The target was an IclR-ED domain-containing protein from Aurantimonas.

Target sequence: MIRVSSKLGDLAALSSREFDICQFVHGDLEALNASLRESVQMAVLRDSLLITRLRFASHMPTHVEPDEVKKMRAAHATATGKAILAWLPETELARVVSDSGLASFTPNTITSLSALIEELRMVRRSGFAVDDEELEADVVCFGAAIRDGTGAVLGSISVSLPKSRASEDYRTHVTNAVVQCAGKLSNRLRVGHF

Starting binder: DDDEETARILRLAIEALFENLAENQRDYRSVQRQYAEAQRSGTLTPALLARFNQVFAQLRAEEARLSALLPQVQAELRRRQ

Predicted complex (target, then binder):
Amino acid sequence: MIRVSSKLGDLAALSSREFDICQFVHGDLEALNASLRESVQMAVLRDSLLITRLRFASHMPTHVEPDEVKKMRAAHATATGKAILAWLPETELARVVSDSGLASFTPNTITSLSALIEELRMVRRSGFAVDDEELEADVVCFGAAIRDGTGAVLGSISVSLPKSRASEDYRTHVTNAVVQCAGKLSNRLRVGHF
Amino acid sequence: DDDEETARILRLAIEALFENLAENQRDYRSVQRQYAEAQRSGTLTPALLARFNQVFAQLRAEEARLSALLPQVQAELRRRQ
């Protein structure tokens, strides 16, 4: 559960002191899953752990489903995680690194802090994160942050698919869909339409 | 800039690791005392054994994370001279 800041609390004043991000994103993620037919997730970072709050299963005959327990301490190796980390204050990013480490899962996993920071700069510039077999061989994920009007990151959404489907054109298609969905959600937070 | 950002975050991460180690060492000592007393008095429970193993594993994991980050600190210090 996500606690709404005092400023956002005013925007969500009709709903006690709690903002339900799951309810907020549900329809848009369901539509994203229906449109792409790939696995879709929404996650938050809580106490340095990446917690998946919503998951919509793939509709494809050949598919992947993320290991959500493995992802909990793997923010640095996941699209959902990196999308959030890119917008954290330095002290919070340092806390995540210290609490979870930069464990190696595959030869593609980023395991140095300097490399991670550079990756996160690229995420900030492009608006999306990619996990290209960093957590699991043959799995590619694309993620984008949900940010409020102050720029604070509240969580992320992601799409996961097999590497065999991740052609350049298809990954561009998926990335655009993810970024557009996250942008729509972030804009609704910024202008108070939730 | 980029080098300064990396150095700041690495220092913050090391500081957080030492804070975590200190906290986990205190927890370990507390649980260790309980475990030893229960063992001597024949009152050891599966729950206490599980808690002892959990806290010990947490301490070992923190030590491993520190060991992985220290070479990165050393590398950053070399880049700054």

However plausible, all structures and binding effects described here were computed, not measured.

## Mutant 1: positions 16 and 65

With isoleucine in place of Ala16 and phenylalanine in place of Arg65, the binder's predicted affinity rose. On the binder's first helix, Ile16 packed against target Ala94, Arg95 and Ser98, where alanine had made little contact. On its second helix, Phe65 traded arginine's hydrogen bonds to the target backbone for packing against target Val97, Gly101 and Leu102, and removed a positive charge near target Arg73. Better packing or less repulsion may have helped, and both mutations were kept.

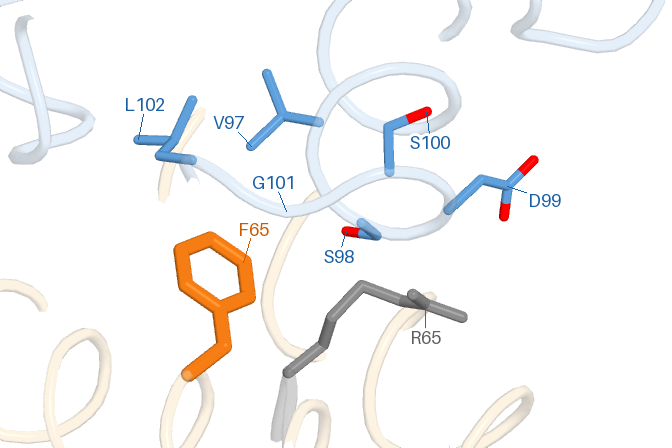
Phenylalanine (new, orange) in place of Arg65 (old, gray), with target Val97 to Leu102 (blue). The close-ups each come from a single predicted structure, whose polar contacts are dashed; the text counts only contacts that most of the models share.

## Mutant 2: positions 2 and 72

Once glutamine was put in place of Asp2 and tyrosine in place of Gln72, the modelled interaction was severely undermined, and the pair was dropped. Asp2 had formed a salt bridge with target Arg121, and Gln72 a hydrogen bond to the backbone of target Ser114. Either loss could have mattered, but the mutant could not be placed reliably.

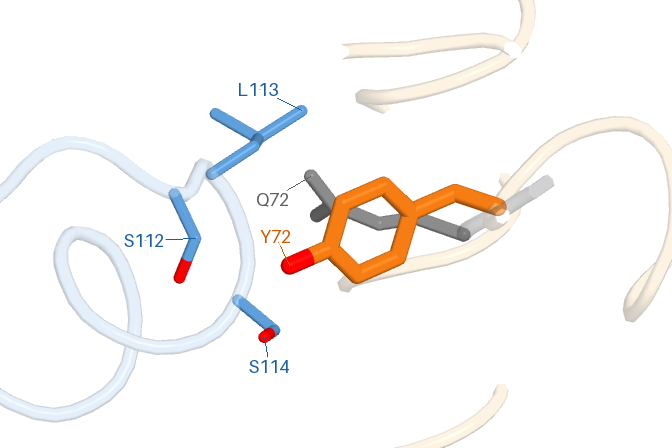
Tyrosine in place of Gln72, with target Ser112, Leu113 and Ser114.

## Mutant 3: positions 10 and 72

Tryptophan in place of Leu10 and lysine in place of Gln72, compared with the best design so far, gave far worse predicted binding and were discarded. Leu10 had rested against target Leu113, where tryptophan may have been too bulky, while lysine may have disturbed Gln72's hydrogen bond. No dependable structure was available to check either idea.

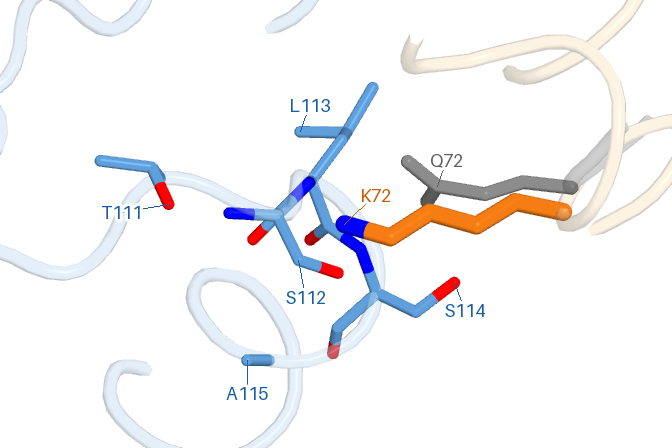
Lysine in place of Gln72, overlaid on the earlier pose, with target Thr111 to Ala115.

## Mutant 4: positions 17 and 20

The form with isoleucine in place of Leu17 and aspartate in place of Asn20 was predicted to grip the target more tightly. Binder residue 17 only grazed target Ser98, before and after. Asn20 had hydrogen-bonded to target Asp99, whereas Asp20 formed a salt bridge with target Arg95, perhaps outweighing its repulsion from Asp99. Both mutations were carried forward.

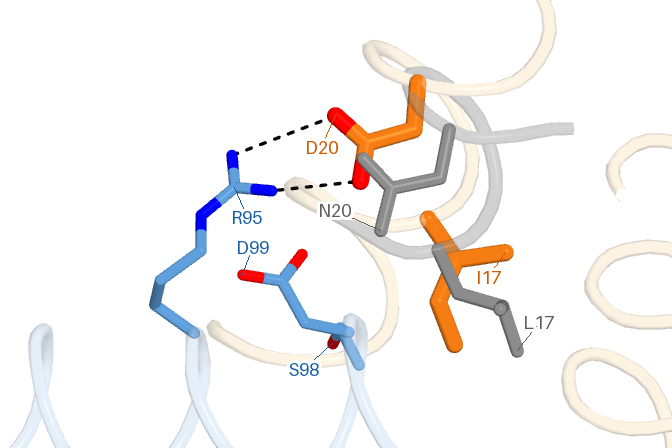
Aspartate in place of Asn20 and isoleucine in place of Leu17, with target Arg95, Ser98 and Asp99.

## Mutant 5: positions 65 and 69

Set against the best design so far, the mutant with leucine in place of Phe65 and alanine in place of Leu69 was expected to bind more weakly. Phe65 had covered target Asp99, Ser100 and Gly101, but Leu65 merely brushed Asp99. Ala69 lost leucine's contact with target Ser98. The smaller side chains apparently fell short of the surface, and neither was kept.

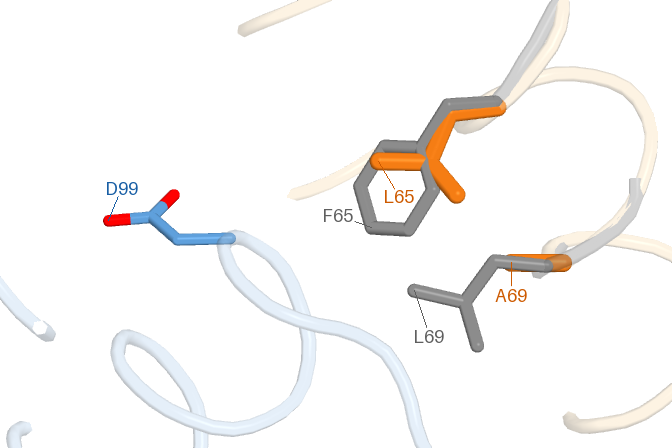
Leucine in place of Phe65 and alanine in place of Leu69, with target Asp99 and the old binder overlaid on the new pose.

## Mutant 6: positions 13 and 66

With isoleucine in place of Ala13 and threonine in place of Leu66, predicted affinity stayed about where it was, and the pair was not adopted. Ile13 turned alanine's marginal contacts into packing against target Ala94, Val97 and Leu113. Thr66 lost a faint contact with target Ser98, and binder Phe65 left target Gly101, so gains and losses may have cancelled.

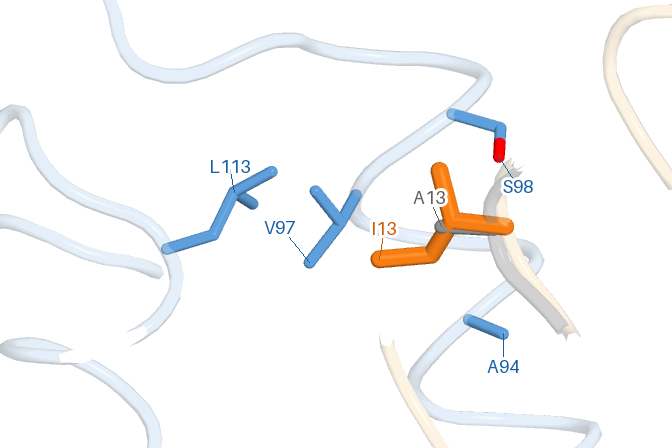
Isoleucine in place of Ala13, with target Ala94, Val97, Ser98 and Leu113.

## Mutant 7: positions 65 and 69

Once valine stood in place of Phe65 and asparagine in place of Leu69, the computed interaction weakened. Of phenylalanine's target partners, Val65 retained only Ser100. Asn69 exchanged packing for hydrogen bonds to the backbone of target Val97 and Ser98. The polar contacts seemingly did not repay the lost nonpolar surface, and the mutant was set aside.

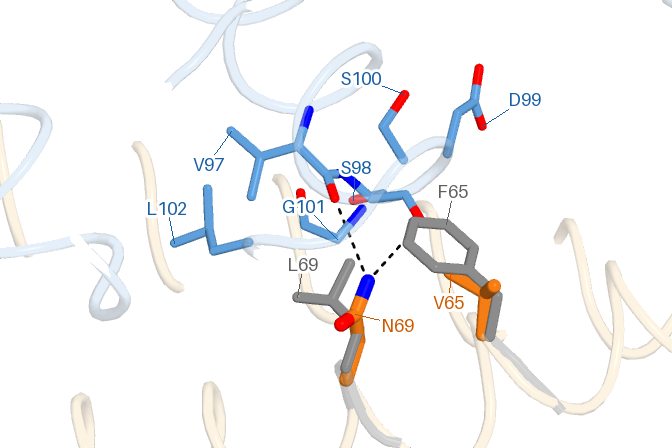
Valine in place of Phe65 and asparagine in place of Leu69, with target Val97 to Leu102 and the old binder overlaid on the new pose.

## Mutant 8: positions 9 and 76

Asparagine in place of Ile9 with leucine in place of Glu76 was predicted to be far worse than the best design so far, and was rejected. Ile9 had nestled among target Glu90, Leu93, Leu113 and Ile117, while Glu76 had hydrogen-bonded to target Ser114 and the Leu113 backbone. The new binding mode was uncertain, but both swaps plausibly mismatched their sites: a polar amide on a largely hydrophobic patch, and a hydrocarbon facing hydrogen-bond donors.

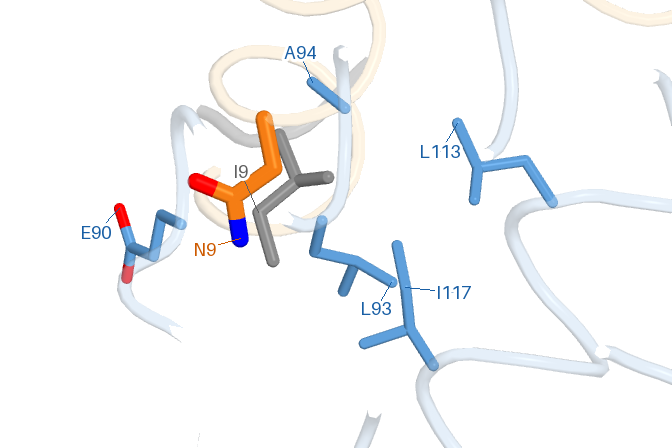
Asparagine in place of Ile9, overlaid on the earlier pose, with target Glu90, Leu93, Leu113 and Ile117.

## Mutant 9: positions 10 and 17

The form with methionine in place of Leu10 and arginine in place of Ile17 had a far looser predicted grip and was not retained. Leu10 had lain against target Leu113, and Ile17 had scarcely reached target Ser98. With no trustworthy model of the new complex, the contacts did not explain so large a drop.

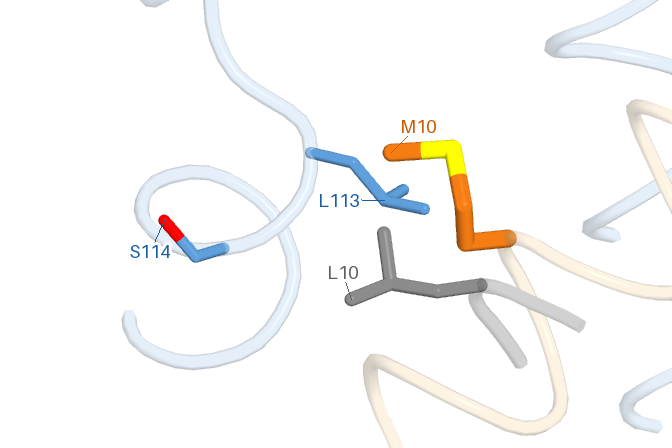
Methionine in place of Leu10, with target Leu113 and Ser114.

## Mutant 10: positions 5 and 69

Versus the best design so far, the mutant with tryptophan in place of Glu5 and glutamine in place of Leu69 was computed to bind far more weakly. Trp5 lay against target Glu90, Ile117 and Arg121 but gave up glutamate's salt bridges to target Arg121 and Arg124. Binder Asp2 and Thr6 also lost hydrogen bonds to Arg121. Gln69 still touched target Ser98 and added a hydrogen bond to its backbone. The disrupted arginine contacts were a plausible cause, though not isolated, and both mutations were dropped.

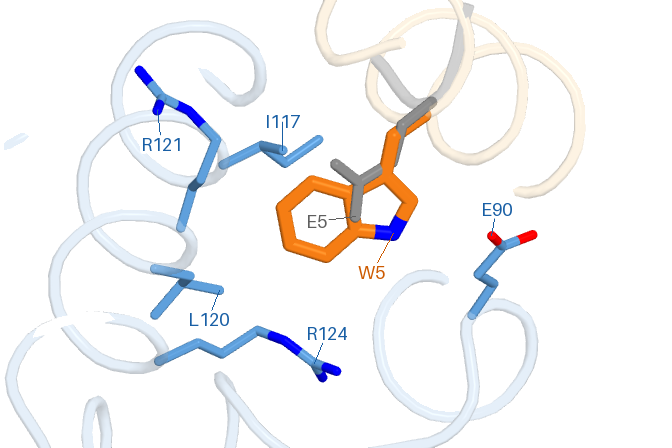
Tryptophan in place of Glu5, with target Glu90, Ile117, Arg121 and Arg124.

## Mutant 11: positions 10 and 80

With tyrosine in place of Leu10 and glutamate in place of Arg80, predicted affinity fell sharply, and neither was kept. Arg80 had only skimmed target Ser114. An aromatic ring may have fitted target Leu113 less well than Leu10 did, but the mutant's placement was unresolved, and the charge reversal could also have contributed.

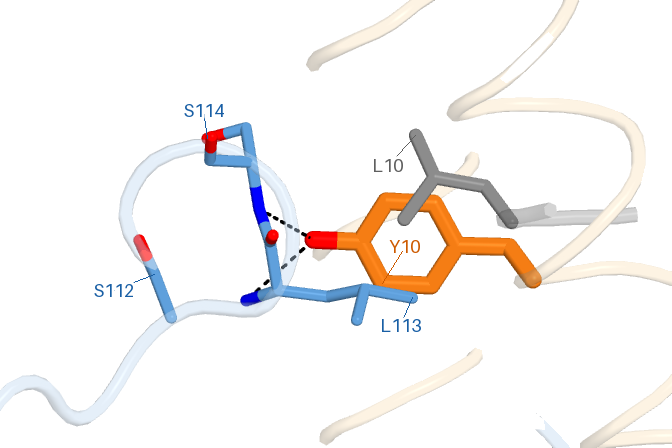
Tyrosine in place of Leu10, with target Ser112, Leu113 and Ser114.

## Mutant 12: positions 16 and 65

Once alanine was put in place of Ile16 and methionine in place of Phe65, the modelled interaction was strengthened. The restored Ala16 gave up isoleucine's packing but hydrogen-bonded through its backbone to target Ser98, while Met65 kept only the contact with target Gly101. Binder Glu19 gained a salt bridge to target Arg95, Asp20 a hydrogen bond to target Ser98, and Leu12 a contact with target Thr91. The first helix may have settled better with this combination, and both mutations were carried forward.

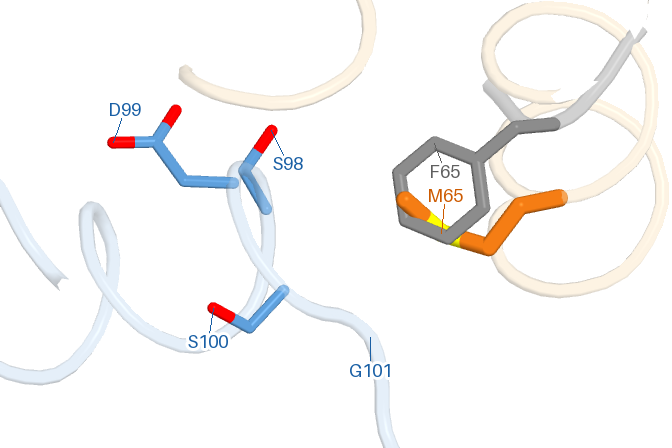
Methionine in place of Phe65, with target Ser98 to Gly101.

## Mutant 13: positions 2 and 9

Glutamine in place of Asp2 and leucine in place of Ile9 gave far worse predicted binding than the best design so far, and were discarded. Gln2 stayed against target Arg121 but lost the salt bridge. Leu9 met target Glu90, Leu93 and Ile117 as isoleucine had, although binder Thr6 lost contact with Ile117. The missing charge, the altered branching or both may have been responsible.

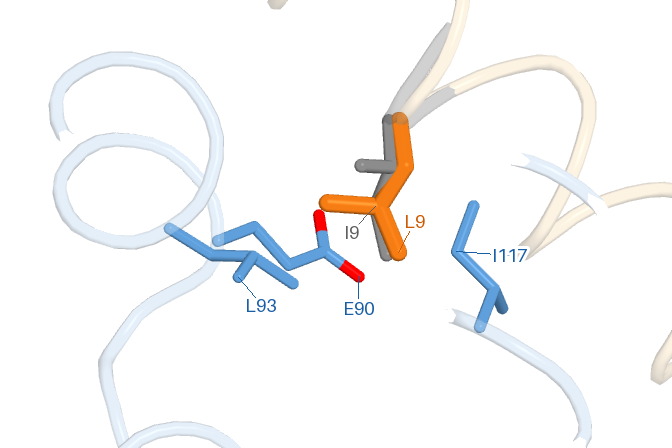
Leucine in place of Ile9, with target Glu90, Leu93 and Ile117.

## Mutant 14: positions 10 and 76

The form with tyrosine in place of Leu10 and proline in place of Glu76 was expected to grip far less tightly and was rejected. Leu10 had contacted target Leu113, and Glu76 had hydrogen-bonded along target Ser112 to Ser114. No reliable arrangement emerged, but proline cannot make those bonds and may also have distorted the second helix.

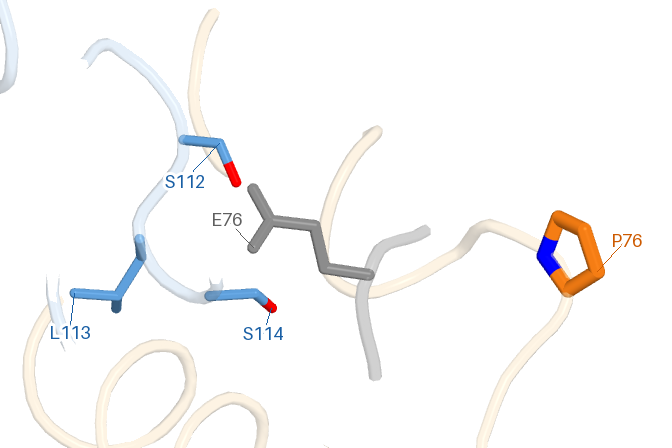
Proline in place of Glu76, overlaid on the earlier pose, with target Ser112, Leu113 and Ser114.

## Mutant 15: positions 20 and 80

The mutant with asparagine in place of Asp20 and tyrosine in place of Arg80 was predicted to bind about as well as the best design so far, and was not adopted. Asn20 hydrogen-bonded to target Arg95, Ser98 and Asp99, shedding both the salt bridge to Arg95 and the repulsion from Asp99, possibly an even trade. Binder residue 80 remained at the fringe, near target Ser114.

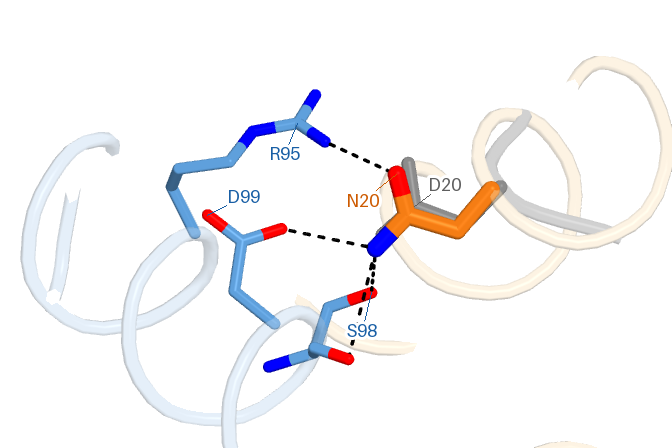
Asparagine in place of Asp20, with target Arg95, Ser98 and Asp99.

## What the predictions favored

Mutant 12 was the best overall, with far better predicted binding than the start. Its net changes were isoleucine in place of Leu17, aspartate in place of Asn20 and methionine in place of Arg65.

Final binder: DDDEETARILRLAIEAIFEDLAENQRDYRSVQRQYAEAQRSGTLTPALLARFNQVFAQLRAEEAMLSALLPQVQAELRRRQ

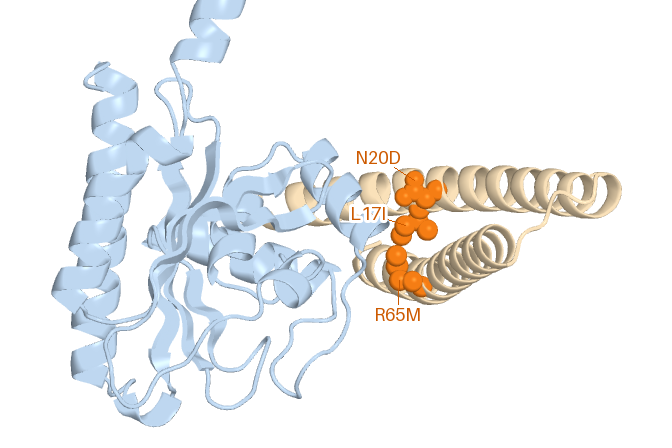
The final complex, with the target pale blue, the binder pale orange and side chains that differ from the start as orange spheres.

Because mutations came in pairs, preferences at single positions remained inferences. On the binder's first helix, the predictions favored complementary charges around a hydrophobic center. Acidic Asp2 and Glu5 faced the target's Arg121 and Arg124 patch, Arg8 paired with target Glu90, and Glu19 and Asp20 met target Arg95, though asparagine also appeared acceptable at position 20. Between them, aliphatic Ile9 and Leu10 covered target Leu93, Leu113 and Ile117.

On the second helix, they favored a sizeable nonpolar residue at position 65 near target Gly101, best of all methionine combined with a small Ala16. They also favored Leu69 near target Val97, and the hydrogen-bonding Gln72 and Glu76 along target Thr111 to Ser114.

The changes to avoid, all found in mutants with weaker predicted binding, were removing the acid at binder position 2, 5 or 76, replacing Ile9, Leu10 or Gln72, putting arginine at 17, and combining leucine or valine at 65 with a small or polar residue at 69.